# Refining a minibinder against a Methanobacterium cofactor biosynthesis protein

The target is a Methanobacterium protein containing a dinitrogenase iron-molybdenum cofactor biosynthesis domain. Its binding site is a largely hydrophobic stretch of strand flanked by helices, with charged residues around the rim.

Target sequence: MSIKVAVASSDGKYINQHFGMASQFLIFQLNDDGTHKFLELRENKPACGVDGHSATSMEDSVKLIADCQVVIASQIGPGAIDILLENNIDPYIAPTFIEDALEKMVEIRKKKND

Starting binder, 64 residues: QSSSEIYVEGMPKLEELMAELNKIKSPKEREAFKKKMAEYFKGFFKEKKNKRLYYVFLFYILLQ

Co-folded model of the target and the binder:
Amino acid sequence: MSIKVAVASSDGKYINQHFGMASQFLIFQLNDDGTHKFLELRENKPACGVDGHSATSMEDSVKLIADCQVVIASQIGPGAIDILLENNIDPYIAPTFIEDALEKMVEIRKKKND
Amino acid sequence: QSSSEIYVEGMPKLEELMAELNKIKSPKEREAFKKKMAEYFKGFFKEKKNKRLYYVFLFYILLQ
Repeated sequence: MSIKVAVASSDGKYINQHFGMASQFLIFQLNDDGTHKFLELRENKPACGVDGHSATSMEDSVKLIADCQVVIASQIGPGAIDILLENNIDPYIAPTFIEDALEKMVEIRKKKND
Repeated sequence: QSSSEIYVEGMPKLEELMAELNKIKSPKEREAFKKKMAEYFKGFFKEKKNKRLYYVFLFYILLQ
């Protein structure tokens, strides 16, 4: 069974964005055999471009990736971690290359299943 | 009360342990230190009954 992994990246190579400030998420499918596939880019915009009105941006980001089982960002704040867990999205932190993070995710999933 | 401890609620001294890890140059000693960190915090996550967060933490440490 495959899962969806949301990655907070602005350049498609490095995981360089904080979850709470991410401008976009790249969605990957991670398969049981350890392979992965890029699915789509999802844009994340704060409250209709109104400055200072980002109070809903956390909920909007969670809704945007609600179909994902995992999110990976360069940082995720403690409040965001709690909300993600409540929504059954596992909040991983890795300021590194996307390929390296996805490879490590495969390894961790094997340990989780044991 | 240290604000560095709010990253994962009730997880004291992670920042200090990371600073110590960064001082270690030997690959073997770094791996041993990371293993000790994982074991140290495994009990913490067991007490909070939060296995999902333990694997998040393990992922983070192993990439260091």

None of these binders has been made or tested; all structures and binding effects are predictions.

At the start, the binder's third helix lies across the site. Binder V56 and F59 meet the strand around target Y92, R52 and L53 touch target L85 on one flank, and Y55, L58, L62 and L63 face the target helix carrying K104 and I108. Each mutant is built on and compared with the template, the best design so far. All mutations are in the binder, and residues numbered above 64 belong to the target.

## 1. K35E/L62E

The computed result for K35E/L62E is tighter binding. Binder L62 rests against target K104. Glutamate keeps that contact and adds salt bridges to K104 and K111, though it sits near the like-charged E107. Position 35, in helix 2, has no stable target contact before or after. The charge pairing may help, but the two effects cannot be separated here. This mutant becomes the template.

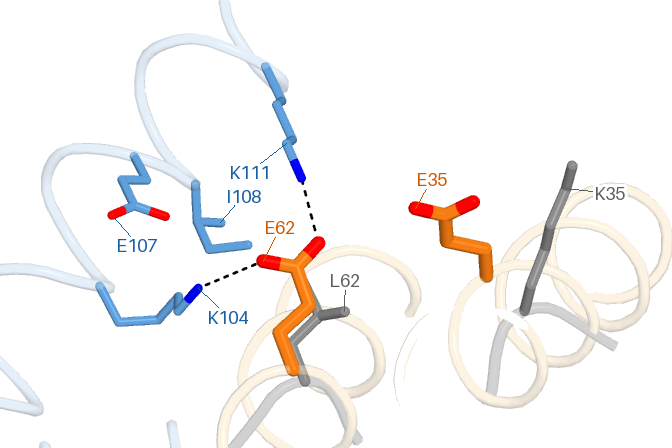
L62E and K35E with target K104, E107, I108 and K111; old side chains are gray, new ones orange and target residues blue. Only one of the repeated predictions is pictured each time, with dashes for its possible hydrogen bonds; the description keeps to bonds found in a majority of the models.

## 2. V56W

As far as predicted binding goes, V56W is severely detrimental. Valine sits against target P91 and Y92, whereas the tryptophan mutant cannot be placed reliably on the target. A large, rigid ring probably does not fit so close to the strand.

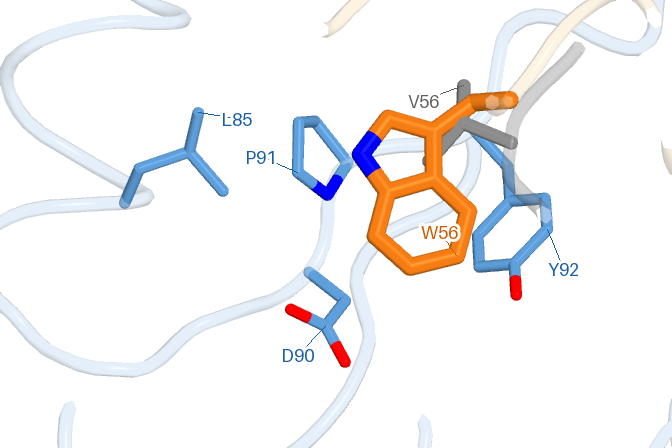
V56W with target L85, D90, P91 and Y92.

## 3. L53P

When L53P is evaluated for binding, the prediction is strongly unfavorable. Leucine makes a hydrophobic contact with target L85; with proline, no dependable complex emerges. Proline lacks a backbone amide hydrogen and may distort helix 3 as well as sacrificing leucine's fit.

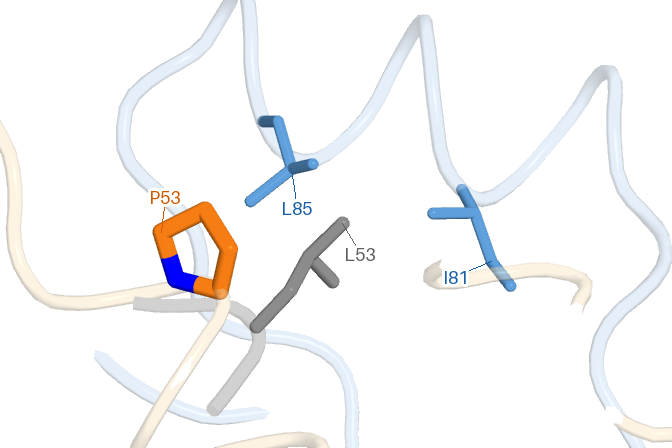
L53P with target I81 and L85.

## 4. Q1K/Y55R

By the model's reckoning, Q1K/Y55R is a far weaker binder than the template. Binder Q1 only grazes target P78, while Y55 lies against I108, K111 and K112. The mutant's placement is uncertain. Losing the ring, which suits isoleucine and the nonpolar stems of lysines, is the likelier cause, though neither mutation is tried alone.

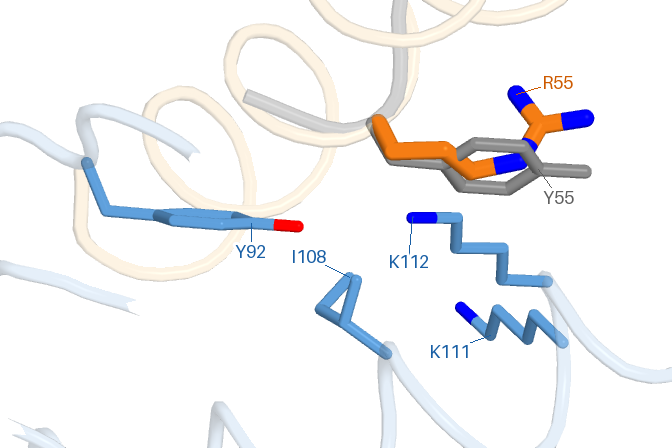
Y55R, laid onto the template's pose, with target Y92, I108, K111 and K112.

## 5. Y55Q/V56W/F59I

The predicted outcome of Y55Q/V56W/F59I is a greatly destabilized complex. In the template, F59 nestles among target I72, Y92, A94, A101, K104, M105 and I108. The mutant removes this ring and that of Y55, and finds no convincing binding position. Since V56W is damaging alone, the cost of the other two mutations is unknown.

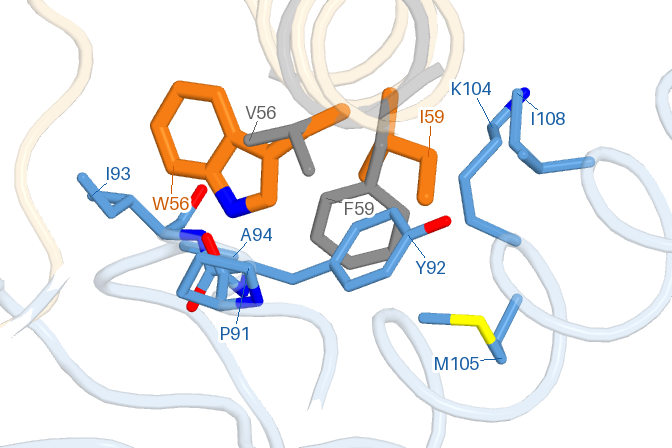
F59I and V56W, laid onto the template's pose, with target P91, Y92, M105 and I108.

## 6. R52Y/V56L

Computation gives R52Y/V56L much weaker binding. Binder R52 touches target L85, hydrogen-bonds to its backbone and forms a salt bridge with D90. Tyrosine cannot supply that charge, and leucine alters the shape facing P91 and Y92. Either could matter, and the modelled complex is too uncertain to tell.

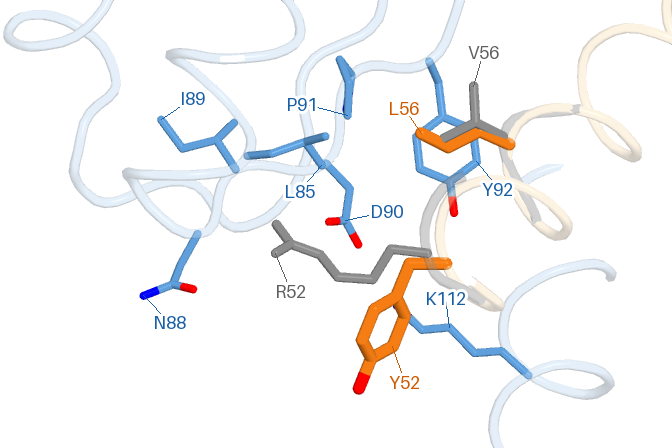
R52Y and V56L, laid onto the template's pose, with target L85, D90, P91 and Y92.

## 7. V56I/E62I/L63D

For binding, V56I/E62I/L63D is expected to be highly detrimental. It enlarges the side chain beside target P91, removes the charge paired with K104 and K111, and replaces a leucine touching K104 with aspartate, a poor helix former. No reliable arrangement is found, so the loss cannot be apportioned.

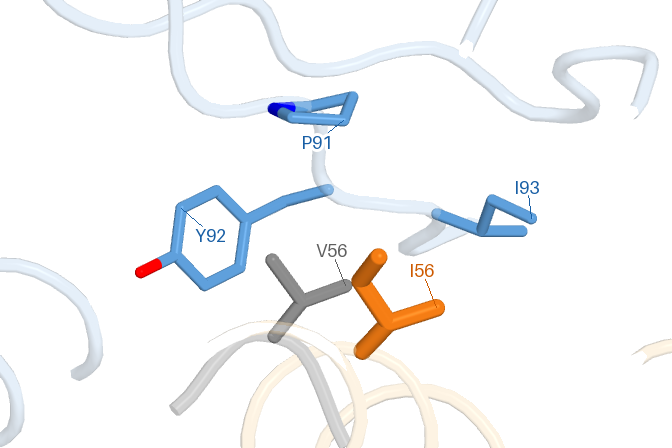
V56I with target P91, Y92 and I93.

## 8. V56F/Y60E/L63Y

The computed call on V56F/Y60E/L63Y is very unfavorable. In the template, Y60 only brushes target I93, and L63 leans on K104. The mutant has no well-defined binding mode. Phenylalanine at 56 may crowd P91 and Y92, as suspected for tryptophan, but the other mutations could contribute.

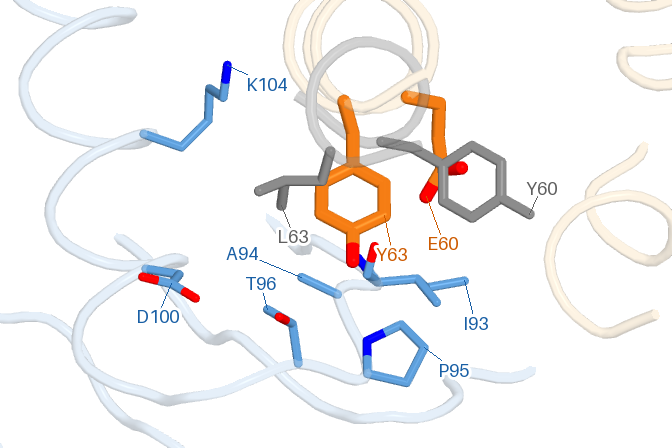
L63Y and Y60E with target I93, A94, P95, T96, D100 and K104.

## 9. E15K

The model rates E15K a far stronger binder than the template. Neither residue at this helix 1 position holds a lasting target contact, so direct contacts do not explain the gain. Elsewhere, binder S3 and S4 gain backbone hydrogen bonds to target D82, and the S4 side chain bonds to it too. The charge reversal may help helix 1 settle against the target. E15K joins the template.

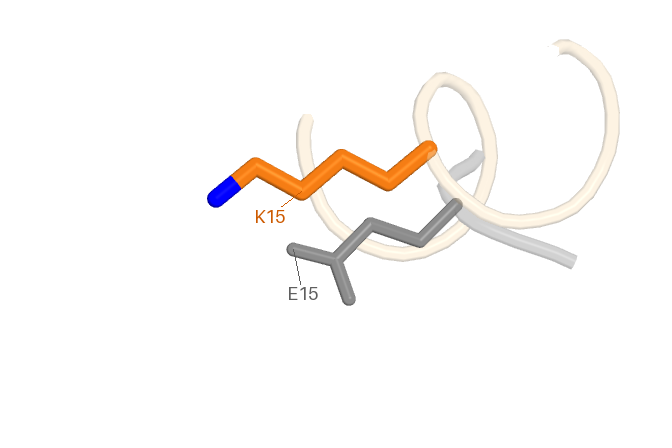
E15K, with no target residue close enough to be drawn.

## 10. V56A

V56A is predicted to destabilize the complex severely. Valine touches both target P91 and Y92, while alanine reaches only Y92. Taken with V56W, this suggests that position 56 needs enough nonpolar bulk to cover the strand, in a shape that fits.

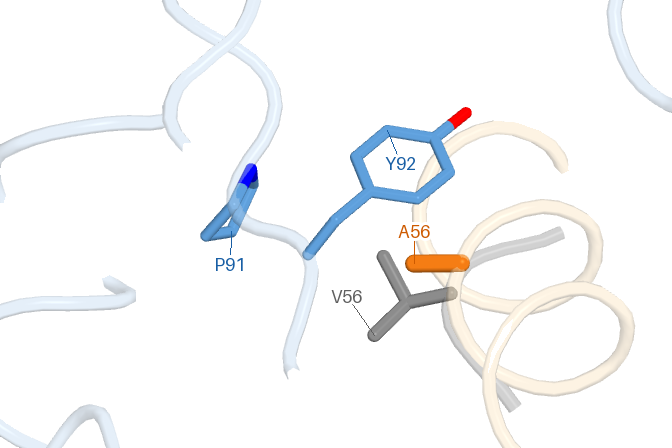
V56A with target P91 and Y92.

## 11. P12A/K36A/V56M

Tighter binding is computed for P12A/K36A/V56M. Methionine keeps valine's contact with target P91, gives up Y92 and reaches I76, I81 and I93, its flexible chain apparently fitting where tryptophan cannot. Binder Y7 shifts from target I93 to I76 and P78, and L63 gains A94.

Positions 12 and 36 make no persistent target contact before or after, though alanine may steady their helices. No single mutation can take the credit, and all three enter the template.

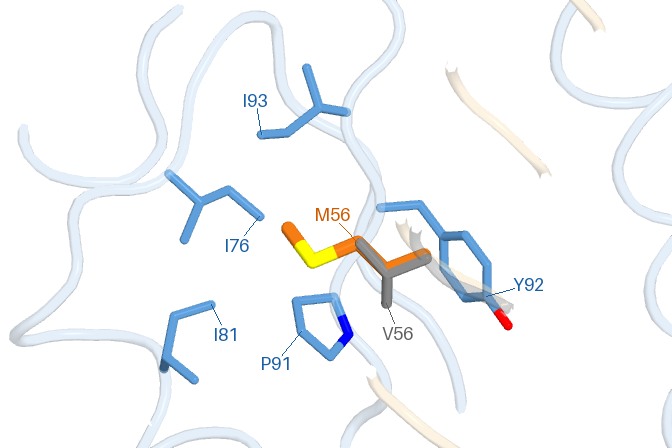
V56M with target I76, I81, P91, Y92 and I93.

## 12. G10A/M56V

In terms of predicted binding, G10A/M56V is about neutral. Valine returns to target P91 and Y92, and binder Y7 regains I93, perhaps compensating for the shorter side chain. Position 10 stays out of the interface. Methionine's wider reach therefore looks dispensable, but the template is kept.

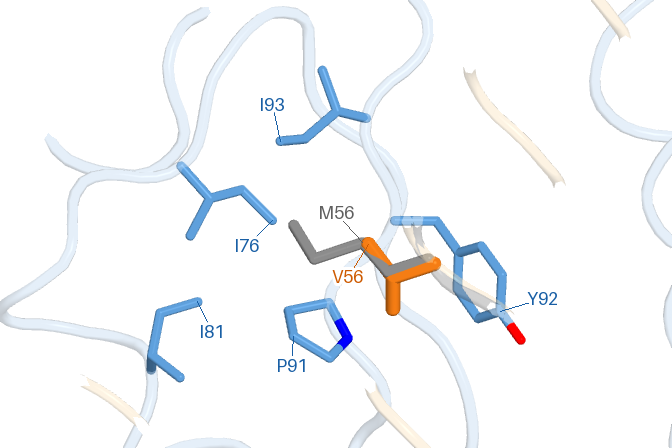
M56V with target I76, I81, P91, Y92 and I93.

## 13. L53Y

Assessed for binding, L53Y receives a strongly unfavorable prediction. Tyrosine keeps target L85 and adds I81, while binder Y60 and L63 gain P95 and T96, respectively. However, S3 and S4 lose their backbone hydrogen bonds to target D82, and S4 leaves P78. The larger ring seems to displace the start of helix 1, a cost that the new contacts do not repay.

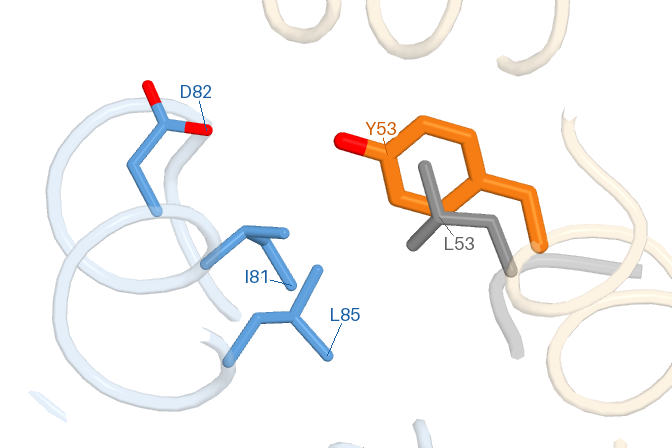
L53Y with target I81, D82 and L85.

## 14. M56N/F59A

As modelled, M56N/F59A is a weaker binder than the template. Asparagine touches target P91 and hydrogen-bonds to its backbone, but gives up I76, I81 and I93. Of the pocket around F59, alanine retains only Y92 and I108. Lost hydrophobic burial at either or both positions probably outweighs the new bond.

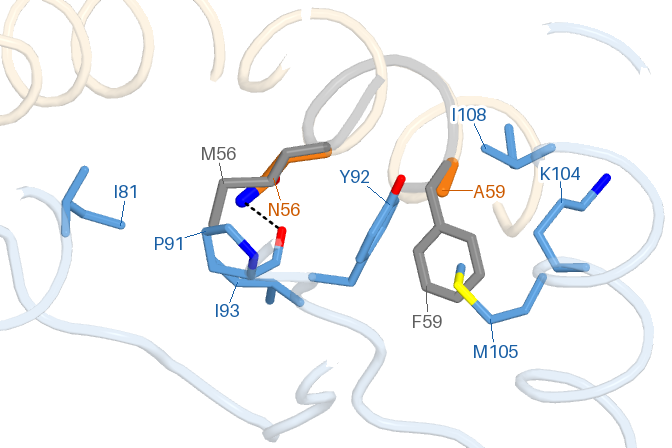
F59A and M56N with target I81, P91, Y92, I93, M105 and I108.

## 15. S2K/M56V

The expected outcome of S2K/M56V is a complex of about unchanged stability. Serine and lysine at position 2 both merely skim target D82. Valine again sits on P91 and Y92 while binder Y7 recovers I93, further suggesting that valine and methionine serve similarly. The template keeps S2 and M56.

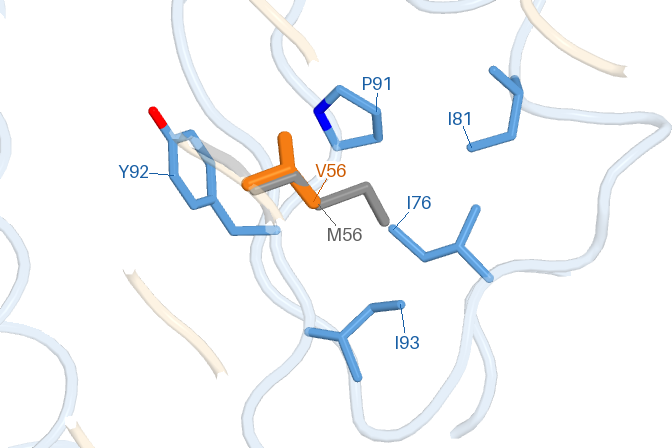
M56V beside target I76, I81, P91, Y92 and I93.

## 16. F59W

The calculation for F59W gives weaker binding. Tryptophan keeps most of phenylalanine's pocket contacts and trades packing against target I93 for a hydrogen bond to its backbone. Meanwhile, binder Y7 and M56 both lose target I76. The bigger ring may fit only by loosening the neighboring interface.

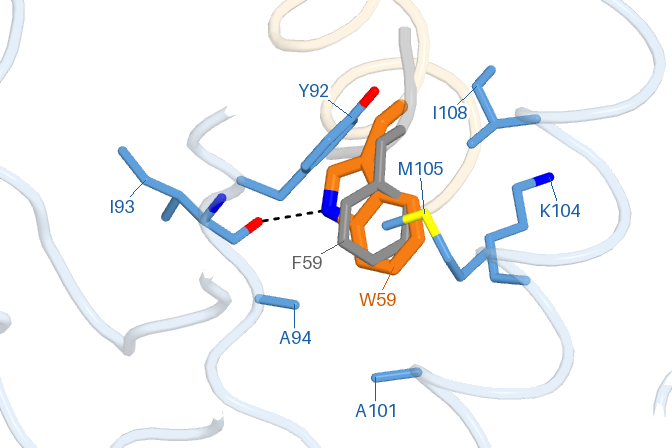
F59W with target Y92, I93, A94, A101, K104, M105 and I108.

## 17. E62L

Where computed binding is concerned, E62L is roughly neutral. Restoring leucine keeps the contact with target K104 but removes the salt bridges to K104 and K111, along with the like-charge approach to E107. Attraction and repulsion may nearly cancel here. The gain in mutant 1 could thus owe something to K35E, or depend on that earlier background. E62 stays.

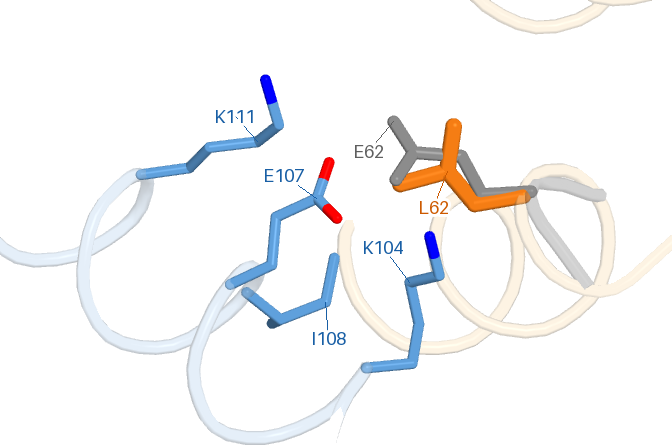
E62L with target K104, E107, I108 and K111.

## 18. S3L/R52V/Y55S

The model's verdict on S3L/R52V/Y55S is unfavorable. L3 exchanges a backbone hydrogen bond to target D82 for packing against I81, D82 and L85. V52 still touches L85 and D90, but without arginine's hydrogen bond and salt bridge. S55 bonds to Y92 instead of covering I108, K111 and K112, and binder L53 loses L85. Any of these trades could explain the decline.

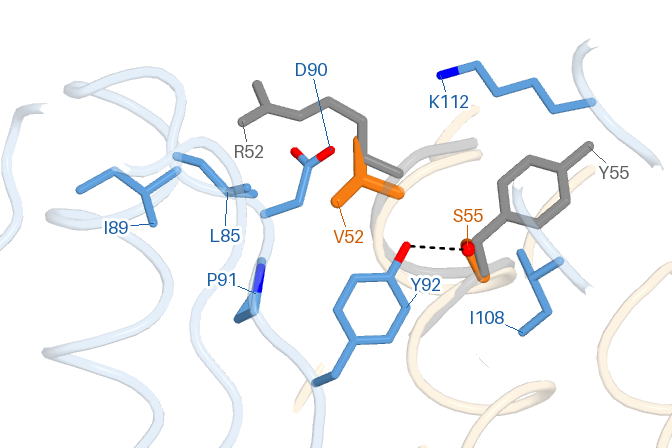
R52V and Y55S with target L85, D90, Y92, I108 and K112.

## 19. Y7V/Y55Q

Y7V/Y55Q is predicted to be a far weaker binder than the template. Valine keeps target P78 and I81 but loses tyrosine's packing against I76 and the hydrogen bond to its backbone. Q55 hardly reaches Y92 and I108, leaving K111 and K112 behind. Binder S3 also loses its bond to D82, and M56 loses I76 and I93. Both flanks appear to loosen, though each mutation's share is unknown.

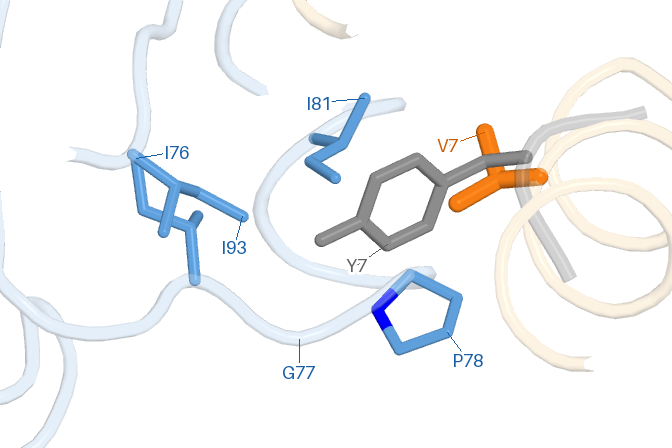
Y7V with target I76, G77, P78, I81 and I93.

## The best design and what the target wants

Mutant 11 is the best overall. It carries P12A/E15K/K35E/K36A/V56M/L62E and is predicted to bind far better than the starting design, with a confidently modelled interface.

Final sequence: QSSSEIYVEGMAKLKELMAELNKIKSPKEREAFKEAMAEYFKGFFKEKKNKRLYYMFLFYIELQ

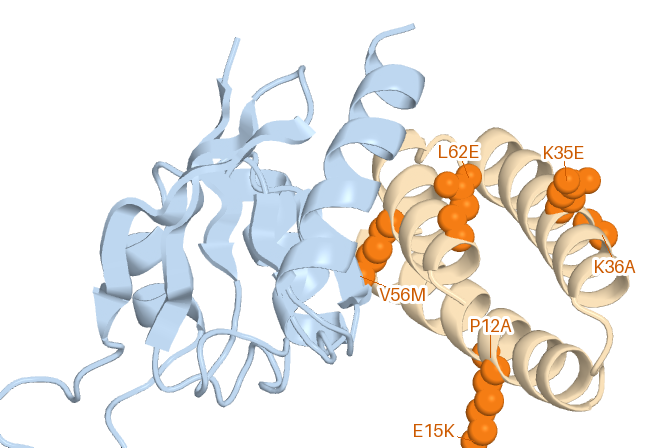
The final complex, with the target pale blue, the binder pale orange and side chains that differ from the start as orange spheres.

The predictions favor a closely fitted hydrophobic center on helix 3: phenylalanine at 59 in the pocket between target Y92 and M105, methionine or valine at 56 over P91, and leucine at 53 against L85. They also favor keeping arginine at 52 for target D90 and tyrosine at 55 along I108, though that evidence comes from combined mutations. Position 62 accepts glutamate or leucine.

On helix 1, the favored designs hold target D82 through S3 and S4, and place Y7 against I76, P78 and I81. Residues outside the interface matter too, as lysine at 15 brings a large predicted gain.

The predictions argue against tryptophan at 56 or 59, alanine at 56, and proline or tyrosine at 53. More broadly, they disfavor new contacts on helix 3 that cost helix 1 its hold on the target.